# Nanobody mutations against a bacterial septum formation-related domain

The target is a bacterial septum formation-related domain-containing protein, possibly just one domain of it: MRDSFAMSRRWWSPMLVMLALVTACSGSADEDADAPGDEPTTTTTAPPETLPEGARQLAVDDLDTGDCFNLTTPDAGNAEMVFSIPCEAPHDNEVFEQTVYQGEDAAQGEPYPGDVEVKDYAEGVCIEAFEDFVGVPWTKSDFDAQAFYPSQEDWDVAGNRDITCFLNSFYGEKLTGTMQGAGE

The starting binder is a 125-residue nanobody: QVQLVESGGGSVQAGGSLRLSCAASGKTDSIGAMGWFRQAPGKEREGVAALKVASGITYYADSVKGRFTVSLDNAKNTVYLQMNSLKPEDTALYYCAAAKYGLVSYFFGNAVDYWGQGTQVTVSA

Numbering is sequential along each chain, without an antibody scheme. All structures and changes in binding are computed predictions rather than measurements.

At the start, the binder's CDR2 loop lies against the target's Trp138 to Phe143, Phe170 and Tyr171. CDR3 reaches a helix bearing the target's Lys119, Asp120, Glu123 and Ile127. Each step mutates the incumbent, the best design so far.

## Step 1: glycine in place of Lys100

The binder's Lys100, in CDR3, forms a salt bridge with the target's Asp120. Engineered into the incumbent, glycine is predicted to loosen binding greatly.

No reliable complex emerges. Losing the charge pair is a likely cause, though glycine may also make the loop too flexible. The starting design remains the incumbent.

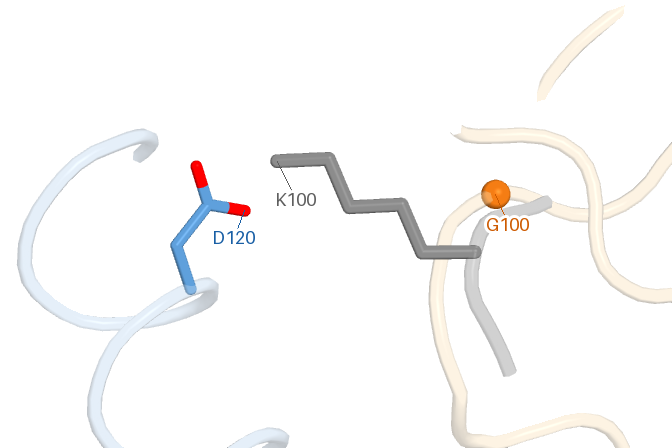
Glycine in place of Lys100 near the target's Asp120, with the old side chain gray, the new residue orange and target residues blue. Each close-up shows one of several predicted models, with close polar atoms joined by dashes; the description keeps to bonds found in a majority of the models.

## Step 2: tyrosine in place of Phe107

The binder's Phe107, in CDR3, has no lasting contact with the target. With tyrosine, the binder is predicted to bind more readily and becomes the incumbent.

The pose shifts, and Tyr107 rests against the target's Asp92. The binder's Tyr106 gains packing and a hydrogen bond at the target's Gly172, and its Phe108 meets the target's Leu71. A more polar side chain may suit this acidic neighborhood.

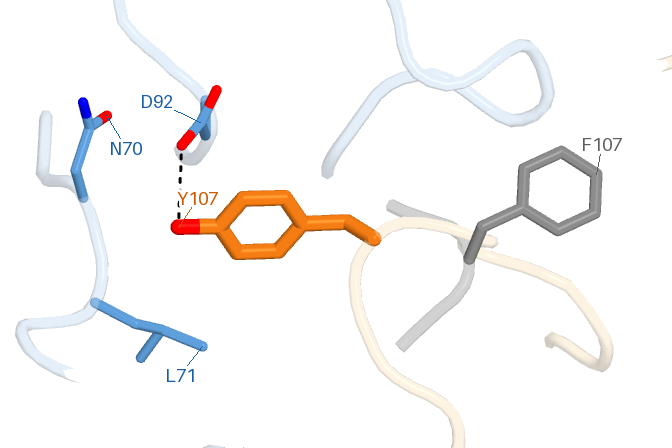
Tyrosine in place of Phe107 near the target's Asn70, Leu71 and Asp92, with the old binder laid onto the new pose.

## Step 3: methionine in place of Tyr106

The binder's Tyr106 lies against the target's Tyr171 and Gly172, hydrogen bonding to the latter's backbone. In the methionine variant, predicted recognition roughly equals the incumbent's.

Met106 finds no stable partner, so the tyrosine's contacts seem to contribute little in this pose. The incumbent stays.

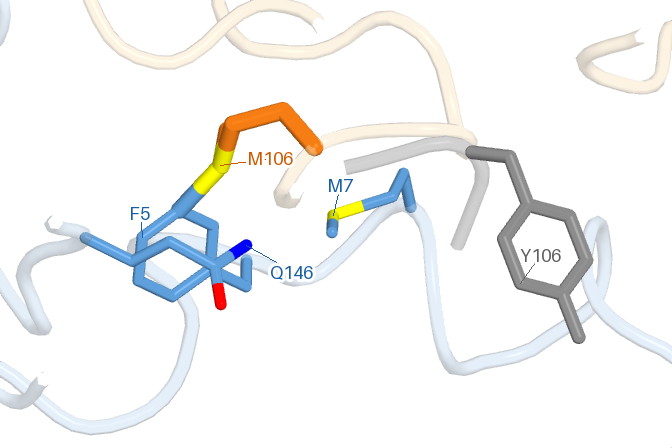
Methionine in place of Tyr106 near the target's Phe5, Met7 and Gln146, with the old binder overlaid.

## Step 4: leucine in place of Gly102, lysine in place of Ser105

In CDR3, Gly102 grazes the target's Trp138, Asp144 and Ala145, while Ser105 grazes its Asp144 and Gln146. Here the mutations lower predicted binding and are dropped.

Leu102 presses against the target's Glu123 and Ala145, Lys105 makes only glancing contacts, and Tyr106 leaves the target's Gly172. Added bulk may displace the loop, but either mutation could be responsible.

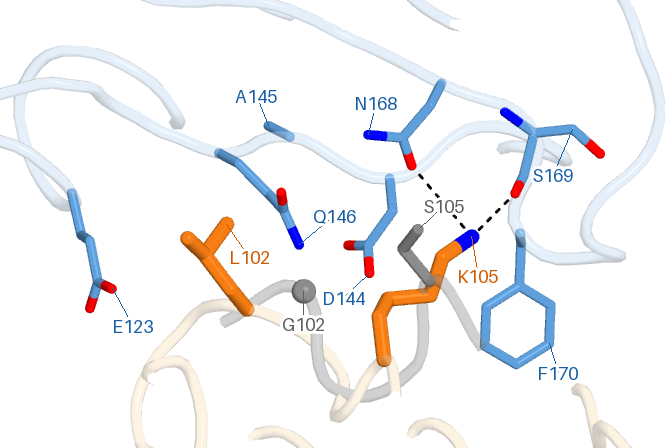
Leucine in place of Gly102 and lysine in place of Ser105, near the target's Glu123, Asp144, Ala145 and Phe170.

## Step 5: asparagine in place of Tyr107

The binder's Tyr107 rests on the target's Asp92. Modelling asparagine suggests essentially unchanged binding, so tyrosine stays.

Asn107 has no persistent contact, and Tyr106 loses its hydrogen bond to the target's Gly172. Packing on Asp92 is therefore unlikely to explain the gain in step 2 by itself.

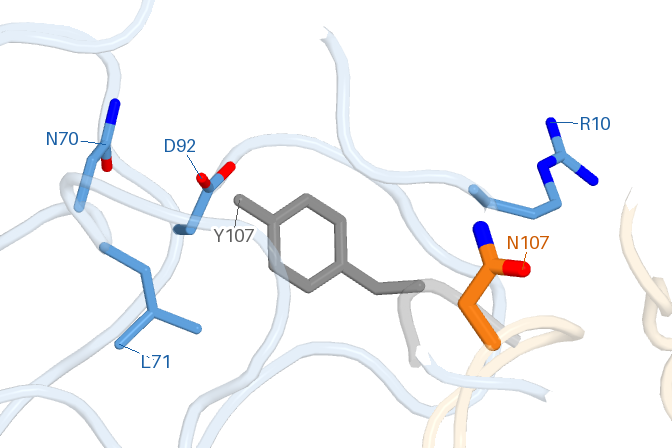
Asparagine in place of Tyr107 near the target's Asn70, Leu71 and Asp92.

## Step 6: arginine in place of Ser105, valine in place of Phe108

The binder's Ser105 skims the target's Asp144 and Gln146, and its Phe108 lies on the target's Leu71 and Gln146. Introduced together, the mutations are expected to preserve binding. Neither is kept.

In a shifted pose, Arg105 hydrogen bonds to the target's Asn168 and Ser169 backbone. Val108 only brushes the target's Gln146, and Tyr106 leaves its Gly172. Gains and losses may cancel.

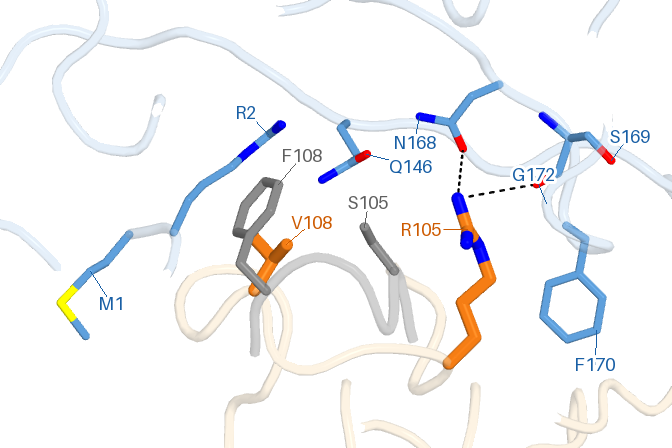
Arginine in place of Ser105 and valine in place of Phe108, near the target's Gln146, Asn168 and Ser169, with the old binder overlaid.

## Step 7: asparagine in place of Tyr106, leucine in place of Tyr107

These binder tyrosines contact the target's Tyr171 and Gly172, and its Asp92, respectively. With both replaced, the binder is predicted to bind much as before. The incumbent stands.

The replacements scarcely reach the target, while Phe108 moves from the target's Leu71 to its Pro74. This part of CDR3 appears to have several comparable resting places.

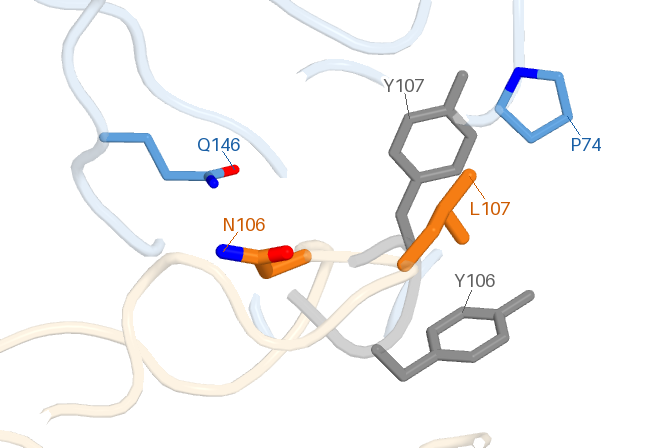
Asparagine in place of Tyr106 and leucine in place of Tyr107, near the target's Pro74 and Gln146, with the old binder overlaid.

## Step 8: leucine in place of Ala54, leucine in place of Phe108

Ala54, in CDR2, lightly touches the target's Thr139, while Phe108 sits against its Leu71 and Gln146. In this variant, computed recognition is about level with the incumbent's, and neither mutation is retained.

Leu54 settles on the target's Thr139 and Leu108 on its Asp75. Hydrophobic side chains probably gain little from these polar partners.

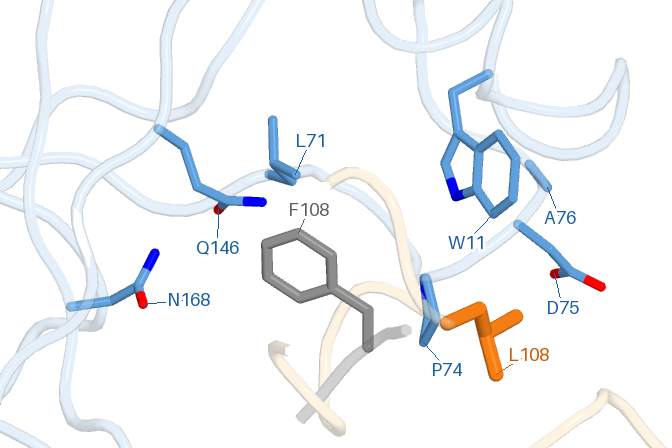
Leucine in place of Phe108 near the target's Leu71, Pro74, Asp75 and Gln146.

## Step 9: phenylalanine in place of Tyr106, leucine in place of Phe108, tyrosine in place of Asp113

The binder's Tyr106 meets the target's Tyr171 and Gly172, and Phe108 its Leu71 and Gln146. Asp113, also in CDR3, forms a salt bridge with the target's Lys119, close to its like-charged Glu123. Here predicted binding falls, and the set is discarded.

None of the replacements holds a contact, and Lys100 loses its salt bridge to the target's Asp120. Since positions 106 and 108 have tolerated changes, losing Asp113 is the likeliest cause, though it is not tested alone.

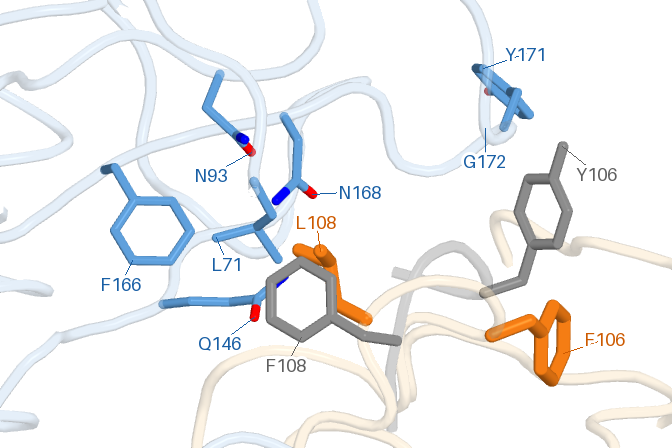
Phenylalanine in place of Tyr106 and leucine in place of Phe108, near the target's Leu71, Gln146, Tyr171 and Gly172.

## Step 10: arginine in place of Lys52, alanine in place of Gly102

Lys52, in CDR2, hydrogen bonds to the backbone of the target's Trp138, Ser141 and Phe143, and lies against its Trp138 and Phe170. Gly102 skims the target's Trp138, Asp144 and Ala145. Modelling the pair suggests far poorer binding, so the incumbent remains.

No dependable pose is found. Arginine's broad, flat tip may not fit where lysine's compact amine meets backbone oxygens, or alanine may crowd the loop. The causes cannot be separated.

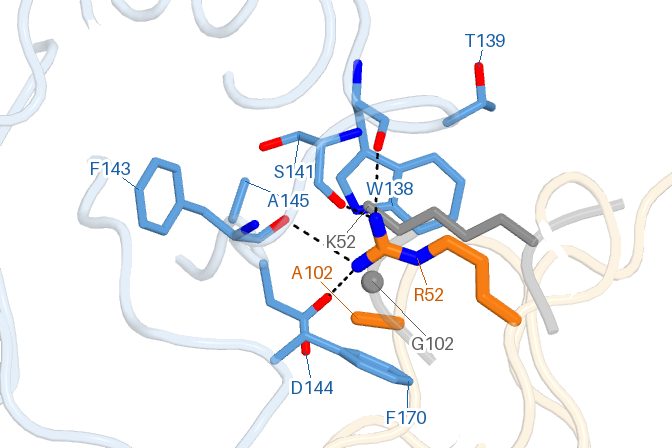
Arginine in place of Lys52 and alanine in place of Gly102, near the target's Trp138, Ser141, Phe143 and Asp144.

## Step 11: lysine in place of Ile57, asparagine in place of Ala111

Ile57, in CDR2, rests on the target's Lys140 and Phe170. Ala111, in CDR3, brushes its Lys119, Glu123 and Gln146. Engineered into the incumbent, the mutations tighten predicted binding, and both carry forward.

Lys57 forms a salt bridge with the target's Asp142, and the backbone of Asn111 hydrogen bonds to its Lys119. The binder's Lys52 also pairs with the target's Asp144. Better charge matching plausibly helps, though the mutations share the credit.

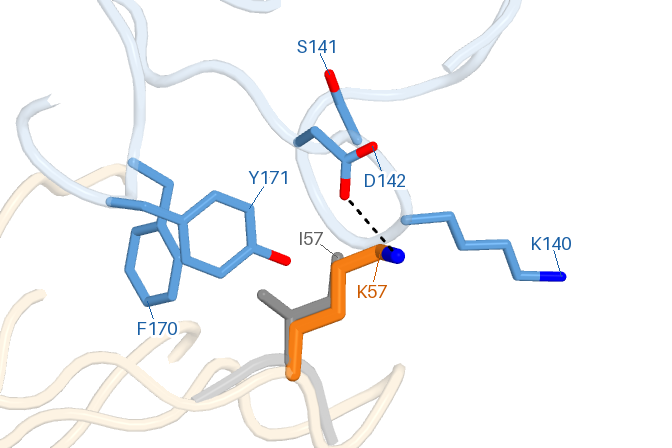
Lysine in place of Ile57 near the target's Lys140, Ser141 and Asp142, with the old binder overlaid.

## Step 12: threonine in place of Val53, isoleucine in place of Lys57

Val53, in CDR2, has no regular partner, while Lys57 lies along the target's Lys140 and Ser141 and pairs with its Asp142. So mutated, the binder is expected to bind less readily. The incumbent stays.

Ile57 packs against the target's Lys140, Phe170 and Tyr171, but the salt bridge is gone. This supports a role for Lys57, although Thr53, itself out of contact, could affect the loop's shape.

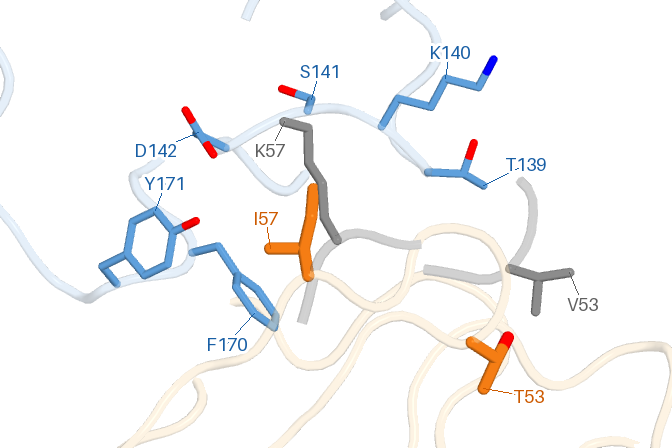
Threonine in place of Val53 and isoleucine in place of Lys57, near the target's Lys140, Asp142, Phe170 and Tyr171.

## Step 13: valine in place of Tyr101, aspartate in place of Phe108

In CDR3, Tyr101 lies on the target's Glu123 and Ile127, and Phe108 now on its Pro74. In this variant, predicted recognition improves, making it the incumbent.

The pose shifts, and Val101 keeps the helix contacts while adding the target's Trp138. Asp108 has no fixed partner. A compact hydrophobic side chain may fit better between helix and tryptophan, but neither mutation is isolated.

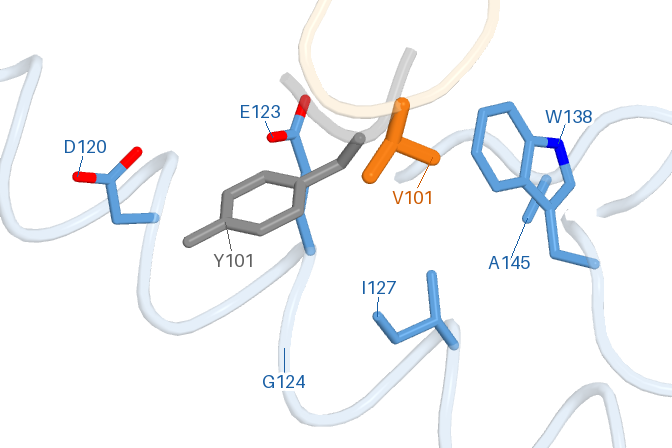
Valine in place of Tyr101 near the target's Glu123, Ile127, Trp138 and Ala145.

## Step 14: glutamate in place of Ala54, asparagine in place of Tyr106

The binder's Ala54 grazes the target's Thr139, and Tyr106 now lacks a consistent contact. Here the mutations lower computed binding and are dropped.

Glu54 hydrogen bonds to the target's Thr139 and forms a salt bridge with its Lys140, while Asn106 just reaches its Gly172. However, the pose shifts, taking Val101 off the target's Trp138 and Lys57 off its Phe170. These losses may outweigh the new bonds.

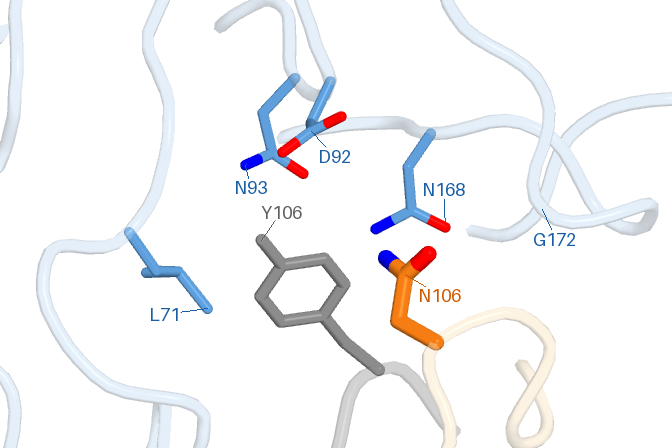
Asparagine in place of Tyr106 near the target's Asp92, Asn168 and Gly172.

## Step 15: asparagine in place of Tyr106

The binder's Tyr106, without a steady target partner, is now changed alone. Modelling suggests poorer binding, so tyrosine stays.

Asn106 also lacks a partner, the pose shifts, and Lys57 leaves the target's Phe170. Direct contacts at 106 do not explain the loss, but this mutation could account for step 14. Its tolerance in step 7 suggests that the effect depends on the surrounding loop.

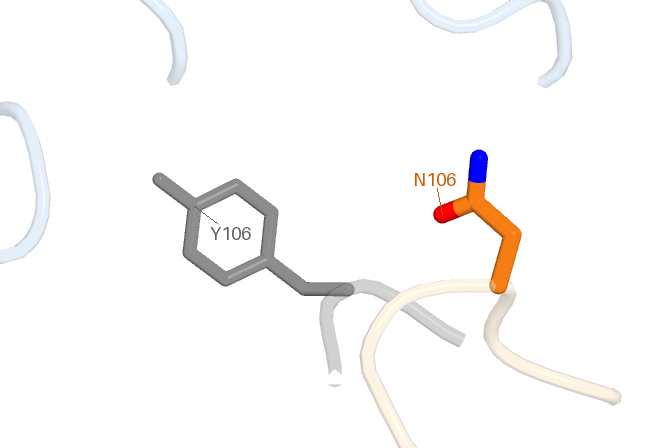
Asparagine in place of Tyr106, with the old binder overlaid and no target residue close enough to draw.

## Step 16: glutamate in place of Ala54, glycine in place of Val104, proline in place of Gly109

The binder's Ala54 brushes the target's Thr139. In CDR3, Val104 skims the target's Asp144 and Gln146, and Gly109 has no lasting contact. Built into the incumbent, the mutations are predicted to tighten binding, and all are kept.

Glu54 again bonds with the target's Thr139 and Lys140. In a shifted pose, the backbone of Gly104 hydrogen bonds to the target's Asp144, and Ser105 makes a backbone-to-backbone bond with its Phe170. Glycine may let the loop approach closely while Pro109, itself out of contact, stiffens it. Their individual contributions are unknown.

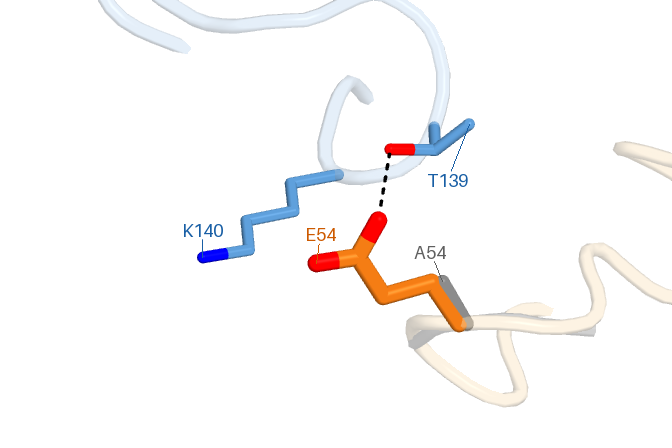
Glutamate in place of Ala54 beside the target's Thr139 and Lys140.

## The final design

The best design overall comes from step 16: QVQLVESGGGSVQAGGSLRLSCAASGKTDSIGAMGWFRQAPGKEREGVAALKVESGKTYYADSVKGRFTVSLDNAKNTVYLQMNSLKPEDTALYYCAAAKVGLGSYYDPNNVDYWGQGTQVTVSA

It carries Glu54, Lys57, Val101, Gly104, Tyr107, Asp108, Pro109 and Asn111. Its modelled interface is confident, and it is predicted to bind far better than the starting design.

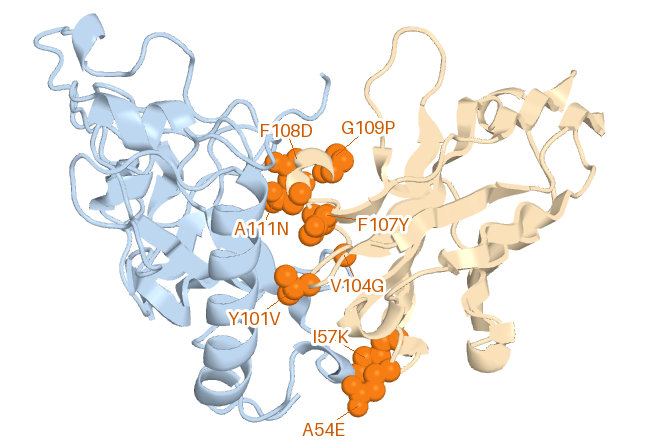
The final complex, with the target pale blue, the binder pale orange and side chains that differ from the start as orange spheres.

## What this target wants from a binder

In CDR2, the predictions favor lysine at 52, reaching the target's backbone at Trp138, Ser141 and Phe143. Beside it they favor matched charges: glutamate at 54 facing the target's Lys140, and lysine at 57 facing its Asp142.

In CDR3, they favor Lys100 and Asp113 opposite the target's Asp120 and Lys119, and a compact hydrophobic residue at 101 against its Ile127 and Trp138. Glycines at 102 and 104 appear to suit a close approach to the target's Asp144. Tyrosine is favored at 106, which finally packs against the target's Asp92, Asn168 and Gly172. Positions 107 and 108 are more permissive. Most of these preferences rest on combined mutations.

The predictions argue against removing the charges that face the helix, swapping Lys52 for arginine while enlarging Gly102, or putting asparagine at 106 in the later loop. Extra hydrophobic bulk at 54 shows no predicted benefit in the one pairing tried.